Q: What surface of the target does this minibinder cover?

A: It covers an exposed stretch of β-strands and nearby loops on a lipocalin-like domain-containing protein from Flavobacterium caeni. All structures and binding changes here are computed, with a structure prediction model judging each variant's interface.

Q: The target sequence is: MKKILLIALCALTFACSSSDDSSQPTVPNTPSETQHLSGRWNLSHKSVNGQIQAISDCEDQYNYYQFSADGGAIVGKFRMYQIGMTNYCEQSTTEGEYEIENGVMTYTKSSGYVSKYNVISANDLTIKLEMFYYTTNLGEVNVPQNERVIEICNKAE

The starting binder is: MKKKYYEVPIDVDENEQIRIKPQDKDPKYTISAKRKVPDSDEFEDIPSIIKKDDNSVTFKSKNPNTFILLIEEEEKE

Predicted structure:
Amino acid sequence: MKKILLIALCALTFACSSSDDSSQPTVPNTPSETQHLSGRWNLSHKSVNGQIQAISDCEDQYNYYQFSADGGAIVGKFRMYQIGMTNYCEQSTTEGEYEIENGVMTYTKSSGYVSKYNVISANDLTIKLEMFYYTTNLGEVNVPQNERVIEICNKAE
Amino acid sequence: MKKKYYEVPIDVDENEQIRIKPQDKDPKYTISAKRKVPDSDEFEDIPSIIKKDDNSVTFKSKNPNTFILLIEEEEKE
């Protein structure tokens, strides 16, 4: 069974869209919101329920978000694990699309899995994100407040 | 040549790229990787796998998978 969710929804493409916005090809209406976050953002601080967590899992390599102005995103994560006496660094990279609406960032991976974050703050130097929802092959997860990971990331050069 | 084998469960989403690198500063071994055939004791090659010059391996799956990764360490000379 494929994990690409979504059944073909949808009965009918009855596209009755108004032309209040535009009858022209879609033009991004608020590119400044996604452009503000454009760039690479490296994890600098991580906490769970107010407790600071370690952020350097592999020799000075930090989790990151890479956002493009066109709504593309790449998310990189590093974790170290030990097998026998050998430590291994695993780097995981996913790609997909992101959008921000009403202070919530939605990251939709190319697999179709979704993560949602409160954008607690964002400026040219830092962003602060709190993941509160994600999906897996087992369904949806709403993250209880005391388990949410809060990340502060700095803009990379 | 002596080889050591380790089994590591991983989840790989569609188009997720995984890179595995030993943290040893001067490793006396190289690594390679395979995946376990579901419901079997056999292992198979990972089609997208690439061994890198920095003693790492990378791979990517076109479909979401949960599988057991076999890491092989082979002693260098």
């Amino acid at each position: 069974m494929k994990k690409i969710l979504l059944i073909a929804l949808c009965a009918l493409t009855f596209a009755c869209s108004s032309s209040d916005d535009s009858s022209q090809p879609t033009v991004p209406n608020t590119p400044s919101e996604t452009q503000h976050l454009s760039g690479r953002w490296n994890l600098s601080h991580k906490s769970v329920n107010g407790q600071i967590q370690a952020i350097s899992d592999c020799e000075d390599q930090y989790n990151y978000y890479q956002f493009s102005a066109d709504g593309g995103a790449i998310v990189g994560k590093f974790r170290m694990y030990q097998i026998g006496m050998t430590n291994y660094c695993e780097q995981s990279t996913t790609e997909g699309e992101y959008e921000i609406e009403n202070g919530v960032m939605t990251y939709t991976k190319s697999s179709g899995y979704v993560s949602k974050y409160n954008v607690i703050s964002a400026n040219d130097l830092t962003i602060k994100l709190e993941m509160f929802y994600y999906t897996t092959n087992l369904g949806e997860v709403n993250v209880p407040q005391n388990e949410r990971v809060i990340e502060i990331c700095n803009k990379a050069e | 040549m002596k080889k050591k084998y380790y089994e590591v469960p991983i989840d790989v989403d569609e188009n997720e790229q995984i890179r595995i690198k030993p943290q040893d500063k001067d490793p006396k071994y190289t690594i390679s990787a395979k995946r376990k055939v579901p419901d079997s004791d056999e292992f198979e090659d990972i089609p997208s796998i690439i061994k890198k010059d920095d003693n790492s391996v990378t791979f990517k799956s076109k479909n979401p998978n949960t599988f057991i990764l076999l890491i092989e360490e082979e002693e260098k000379e």

How do they meet?

A: The binder's second strand pairs with a target strand, making backbone hydrogen bonds from binder Q17, R19, K21 and Q23 to target T93, Q91, C89 and N87. Each design changes the template, meaning the best binder so far.

Q: What does Q23→M do, in the loop after the second strand?

A: It gives a better predicted binder. Methionine keeps the backbone bond to target N87 and the packing on N87, Y88 and C89, and also reaches the target's D57, C58 and M80. A flexible, nonpolar side chain probably suits this sulfur-rich patch. This design becomes the template.

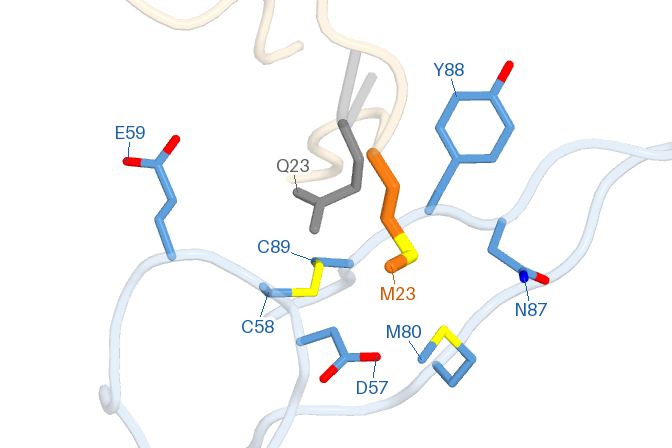
Q23→M near target C58, M80 and C89, with the old side chain gray, the new one orange and target residues blue. Throughout, dashed lines are the polar contacts of just the one model drawn; a bond that most other predictions lack is treated as absent in the text.

Q: And I20→T, in the second strand?

A: Predicted binding is about the same, so the template stays. Isoleucine lies against target Y88 and E90, while threonine reaches only Y88. Both branch at the β-carbon and suit a strand, which may explain the tolerance.

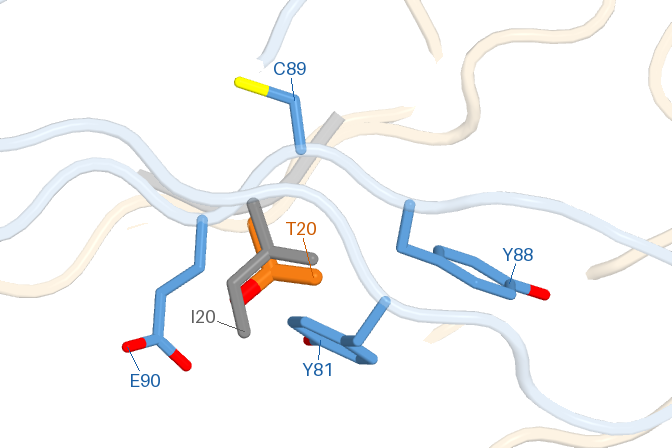
I20→T beside target Y88 and E90.

Q: What about Y6→D in the first strand, with P22→D in the second?

A: The pair is predicted to impair binding severely. In the template, Y6 rests on target I83 and G84, and P22 on target Y88. The model cannot place the new binder with confidence, so its contacts are unknown. Charges may fit these nonpolar spots poorly, but neither change can be singled out.

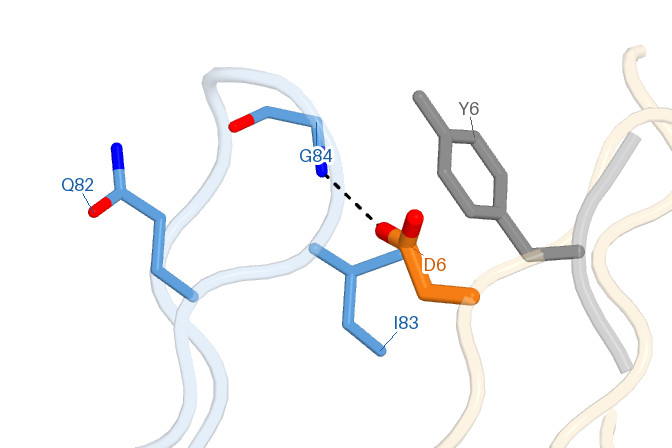
Y6→D near target Q82, I83 and G84.

Q: How does I10→V in the first strand fare with E16→G in the following loop?

A: This design is far less likely to bind, by the model. Position 10 only grazes the target with either residue. E16 hydrogen-bonds to target S92 and leans on T94, whereas glycine merely brushes T93. Losing that side chain and loosening the loop could be costly, though the valine may contribute.

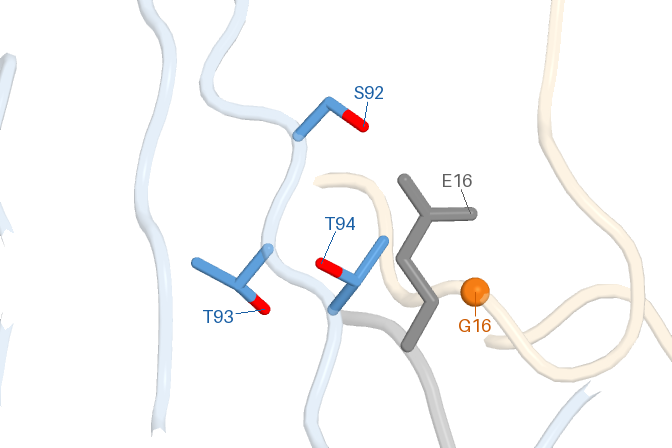
E16→G beside target S92, T93 and T94.

Q: What happens with Y6→E alone?

A: It is expected to reduce affinity. Glutamate still meets target I83 but loses G84, and binder I18 and I20 come away from target E90. A broad aromatic ring probably covers this nonpolar spot better than an acid does.

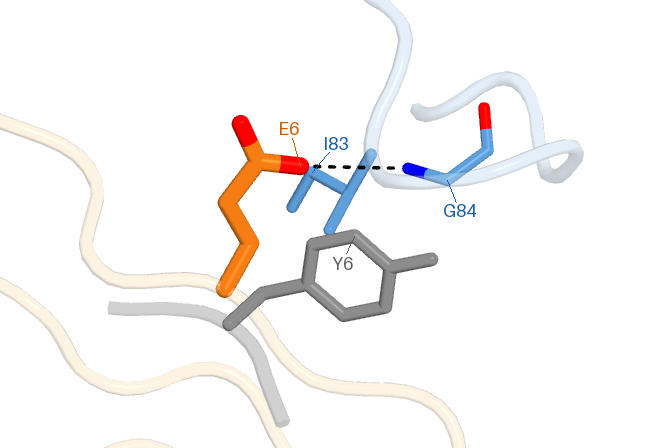
Y6→E next to target I83 and G84.

Q: And P64→D, in a later binder loop?

A: The binder is predicted to bind more tightly. Proline has no consistent partner, but aspartate lies against target Y113 and hydrogen-bonds to it, plausibly adding a polar anchor. Binder K60 also forms a salt bridge with target E95. The change enters the template.

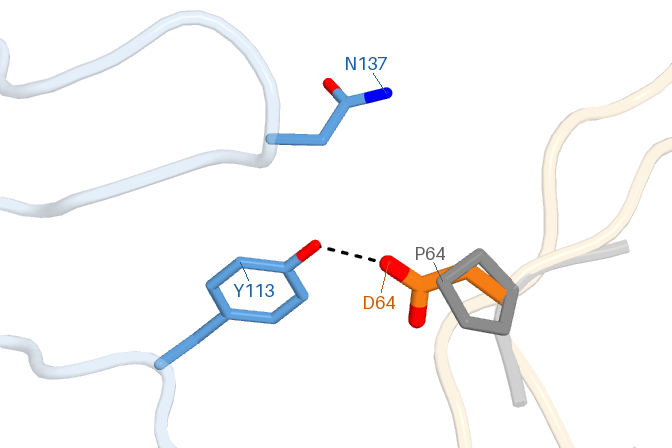
P64→D near target Y113 and N137, with the old binder laid onto the new pose.

Q: What does V8→L do in the first strand?

A: It makes a poorer predicted binder. Valine touches target I83, and leucine reaches Y81 as well, so the contacts do not explain the decline. Valine's stronger preference for strands may matter.

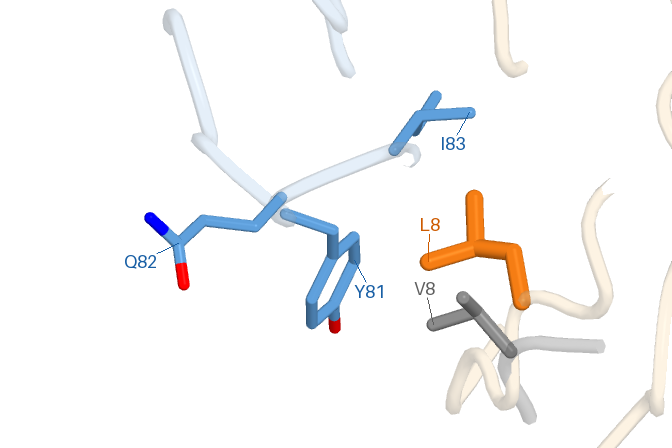
V8→L beside target Y81 and I83.

Q: Suppose the loop change E14→A comes with D64→P.

A: Together they are expected to enhance affinity, and this becomes the template. Alanine sits on target S111 as glutamate did, while proline gives up the bond to target Y113. Binder K21 gains a salt bridge to target E59, and binder I18 regains target E90.

With proline restored, only A14 separates this design from the earlier M23 template, so the gain over that one points to alanine. A small, uncharged residue may settle more easily against the target's loop.

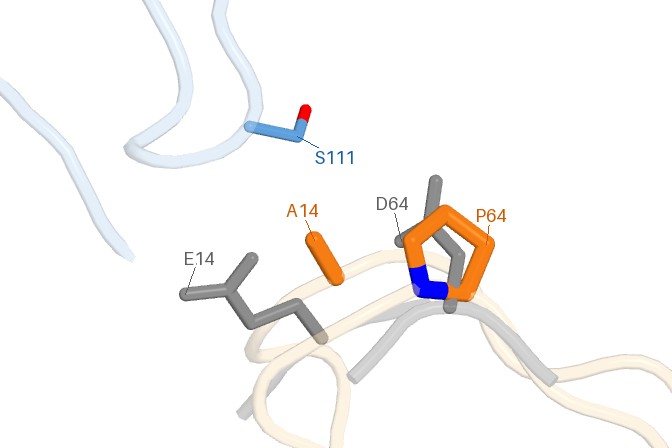
E14→A, made together with D64→P, near target S111, with the old binder laid onto the new pose.

Q: What about Y29→F in the third strand and E73→Q in the sixth?

A: The design is predicted to bind more weakly. Y29 contacts target T86, while phenylalanine only skims Y88. E73 lies on target G84 and M85 and hydrogen-bonds to T86 and the M85 backbone. Glutamine keeps the T86 bond but switches to Y88 and the I83 backbone. The original pair may hold this turn better, though their roles cannot be separated.

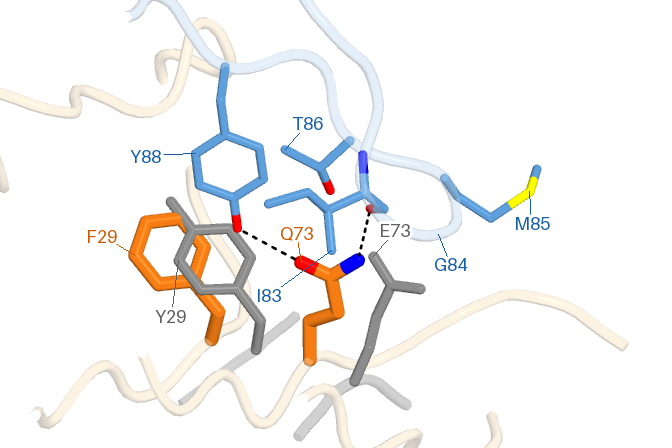
E73→Q and Y29→F around target I83, M85, T86 and Y88.

Q: And N15→F, in the loop before the second strand?

A: Binding becomes less likely, by the model. Asparagine hardly reaches target T93 and S110. Phenylalanine settles on S110, but binder K21 loses its salt bridge to target E59. A small polar serine probably offers little reward for a large ring.

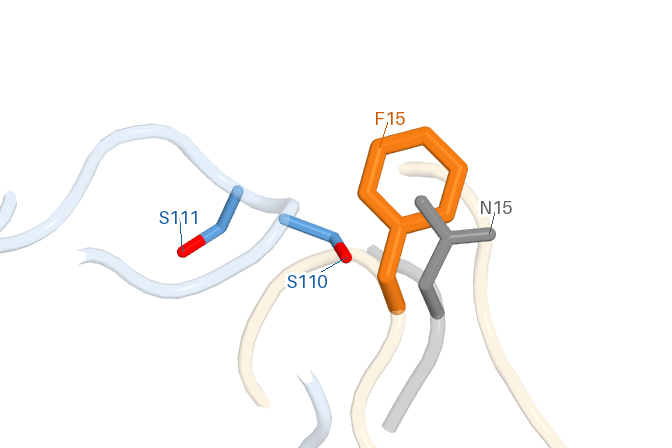
N15→F near target S110 and S111.

Q: How does V8→L fare alongside Q17→V in the second strand?

A: Predicted affinity falls sharply. Leucine again adds target Y81 to I83, and valine keeps glutamine's backbone bond to target T93. Leucine was unfavorable on the previous template, but these contacts do not account for so large a drop.

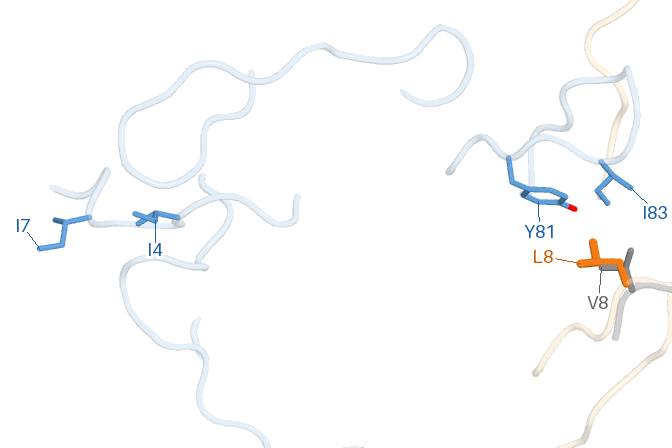
V8→L with target I4, I7, Y81 and I83.

Q: What of I20→M with I71→F in the sixth strand?

A: This is a much poorer predicted binder. Methionine adds target Y81 to isoleucine's Y88 and E90, and phenylalanine meets the same target I83 and Y88 as I71. Meanwhile binder K21 and M23 stop packing on target E59. The two replacements may crowd the space around Y88, and either could be responsible.

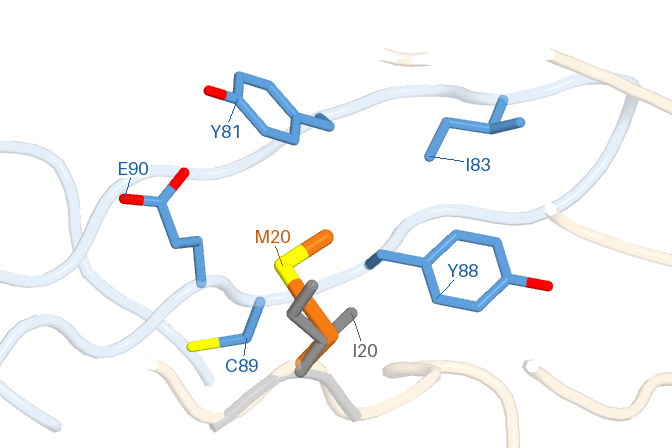
I20→M among target Y81, Y88 and E90.

Q: And I20→L with E73→Q?

A: The combination is expected to reduce affinity greatly. Leucine keeps target E90 but loses Y88. Glutamine retains the bond to target T86 while giving up G84 and M85, and binder K21's salt bridge also disappears. Both positions seem to loosen their hold, so neither alone can be blamed.

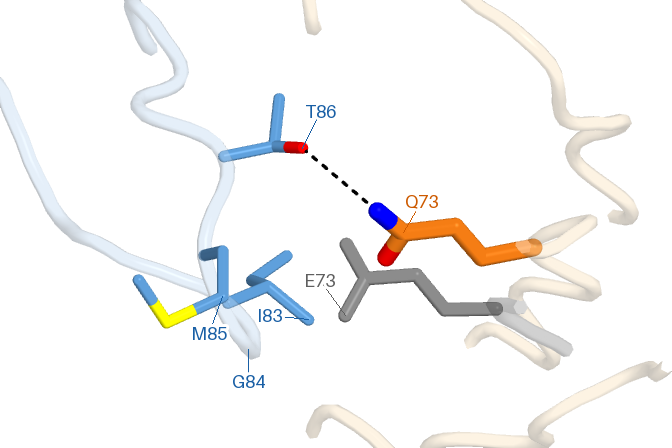
E73→Q beside target G84, M85 and T86.

Q: What does R19→W do, in the middle of the paired strand?

A: It leaves predicted binding essentially unchanged, and the template is kept. Tryptophan preserves the backbone bond to target Q91 and adds packing on C89 and Q91. The backbone seems to matter more here than the extra covered surface.

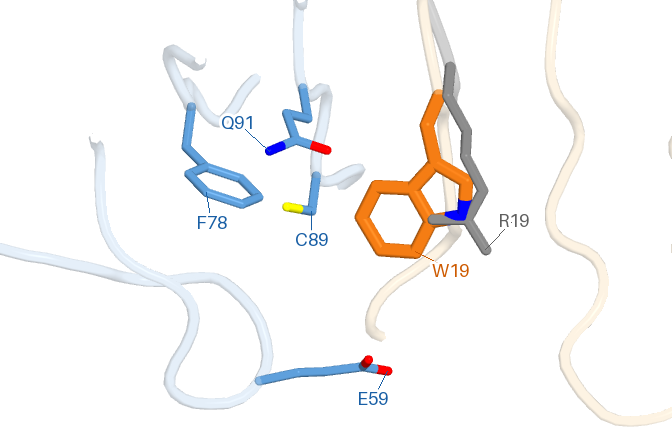
R19→W near target C89 and Q91.

Q: What about R19→E with K21→N, along the same strand?

A: They are predicted to impair binding. The backbone bonds to target Q91 and C89 survive, but asparagine lacks lysine's salt bridge and packing with target E59. Removing two positive charges and adding a negative one near that acid is a plausible cause.

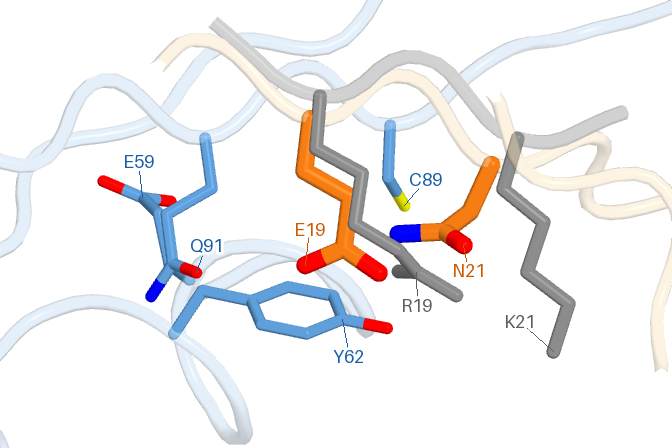
K21→N and R19→E near target E59, C89 and Q91.

Q: And E16→F?

A: The binder is predicted to bind far more weakly. Phenylalanine lies on target T94 and E95 and makes a backbone bond to T93, but glutamate's hydrogen bond to S92 is gone. The pose shifts, taking binder I18 off target S92 and binder K21 off target E59. As with the glycine design, this suggests that the polar contact helps position the binder.

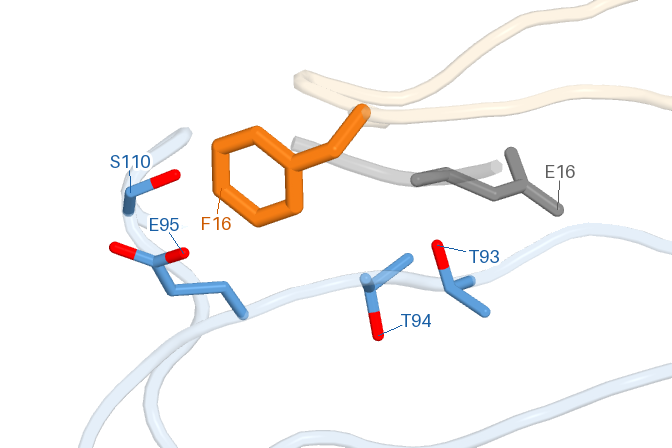
E16→F near target T93, T94 and E95, with the old binder laid onto the new pose.

Q: How do I10→L and M23→F fare together?

A: They lower predicted affinity. Position 10 remains at the fringe of the interface. Phenylalanine keeps the backbone bond to target N87 and gains C58 and M80, but loses methionine's contact with Y88. A rigid ring may adapt less well here, although the leucine's effect is not isolated.

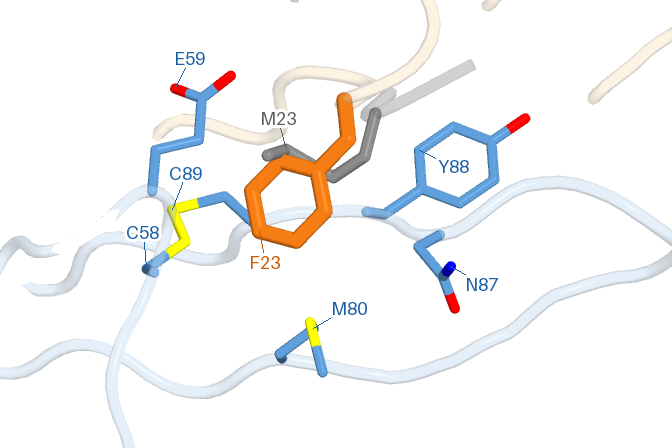
M23→F among target C58, E59, M80 and N87.

Q: What does Q17→V do by itself?

A: It is about as likely to bind as the template, by the model, and is not carried forward. Both residues meet target T93 through the backbone, which valine supplies equally well. This suggests that the earlier pair's drop comes from V8→L, alone or in combination.

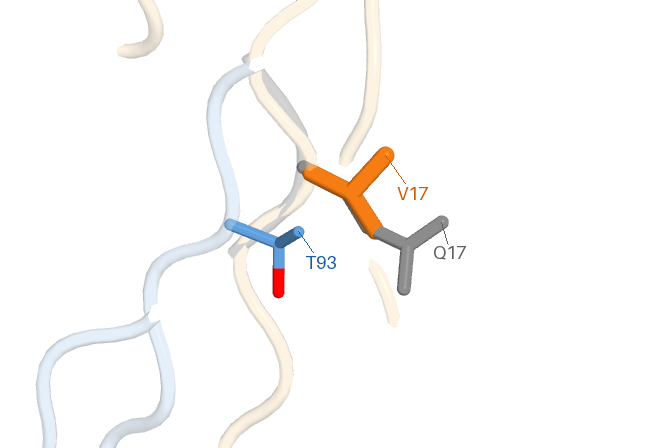
Q17→V beside target T93.

Q: And V8→G?

A: It is predicted to weaken binding greatly. Glycine loses valine's contact with target I83, binder Y6 slips off target G84, and binder K21's salt bridge breaks. Glycine probably leaves a gap and destabilizes the strand. Since leucine also fares poorly, valine's size and branching both appear to suit this spot.

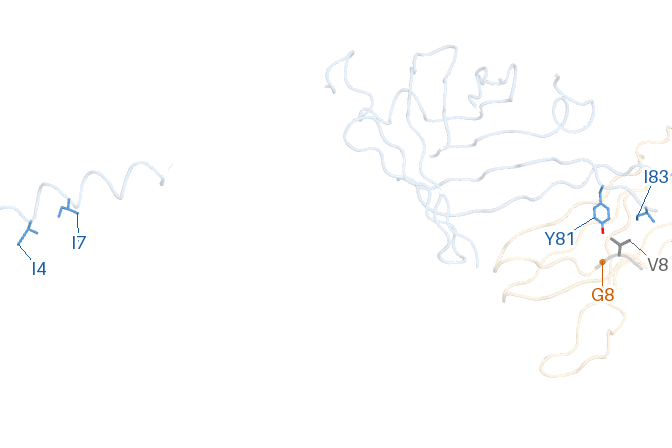
V8→G with target I4, I7, Y81 and I83.

Q: Which design is best overall?

A: The one carrying Q23→M and E14→A, with the original P64. It is a far better predicted binder than the start, and the model is confident of its interface.

Its sequence is: MKKKYYEVPIDVDANEQIRIKPMDKDPKYTISAKRKVPDSDEFEDIPSIIKKDDNSVTFKSKNPNTFILLIEEEEKE

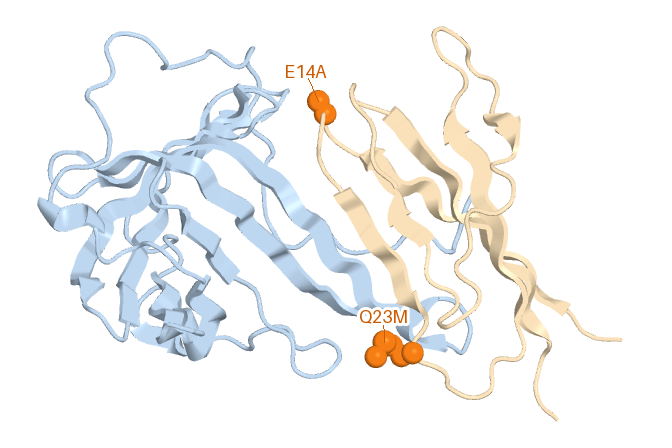
The final complex, with the target pale blue, the binder pale orange and the side chains that differ from the start as orange spheres.

Q: So what does this target want from a binder?

A: The predictions favor a paired strand, with binder positions 17, 19, 21 and 23 bonding through their backbones to target T93, Q91, C89 and N87. Positions 17 and 19 each tolerate a quite different side chain. Position 23 favors flexible, nonpolar methionine, and position 14 small, neutral alanine.

Around target I83 and Y88, they favor aromatic Y6 and compact, β-branched residues at binder positions 8 and 20. The binder's P22, Y29, I71 and E73 also cover this region, though their evidence comes only from paired changes. Polar support comes from binder E16 bonding to target S92, and from the salt bridges of binder K21 and K60 to target E59 and E95.

They disfavor an acid at binder position 6, glycine or leucine at 8, phenylalanine at 15 or 16, and stripping positive charge from 19 and 21 together. Bigger side chains often touch more of this target without improving predicted binding.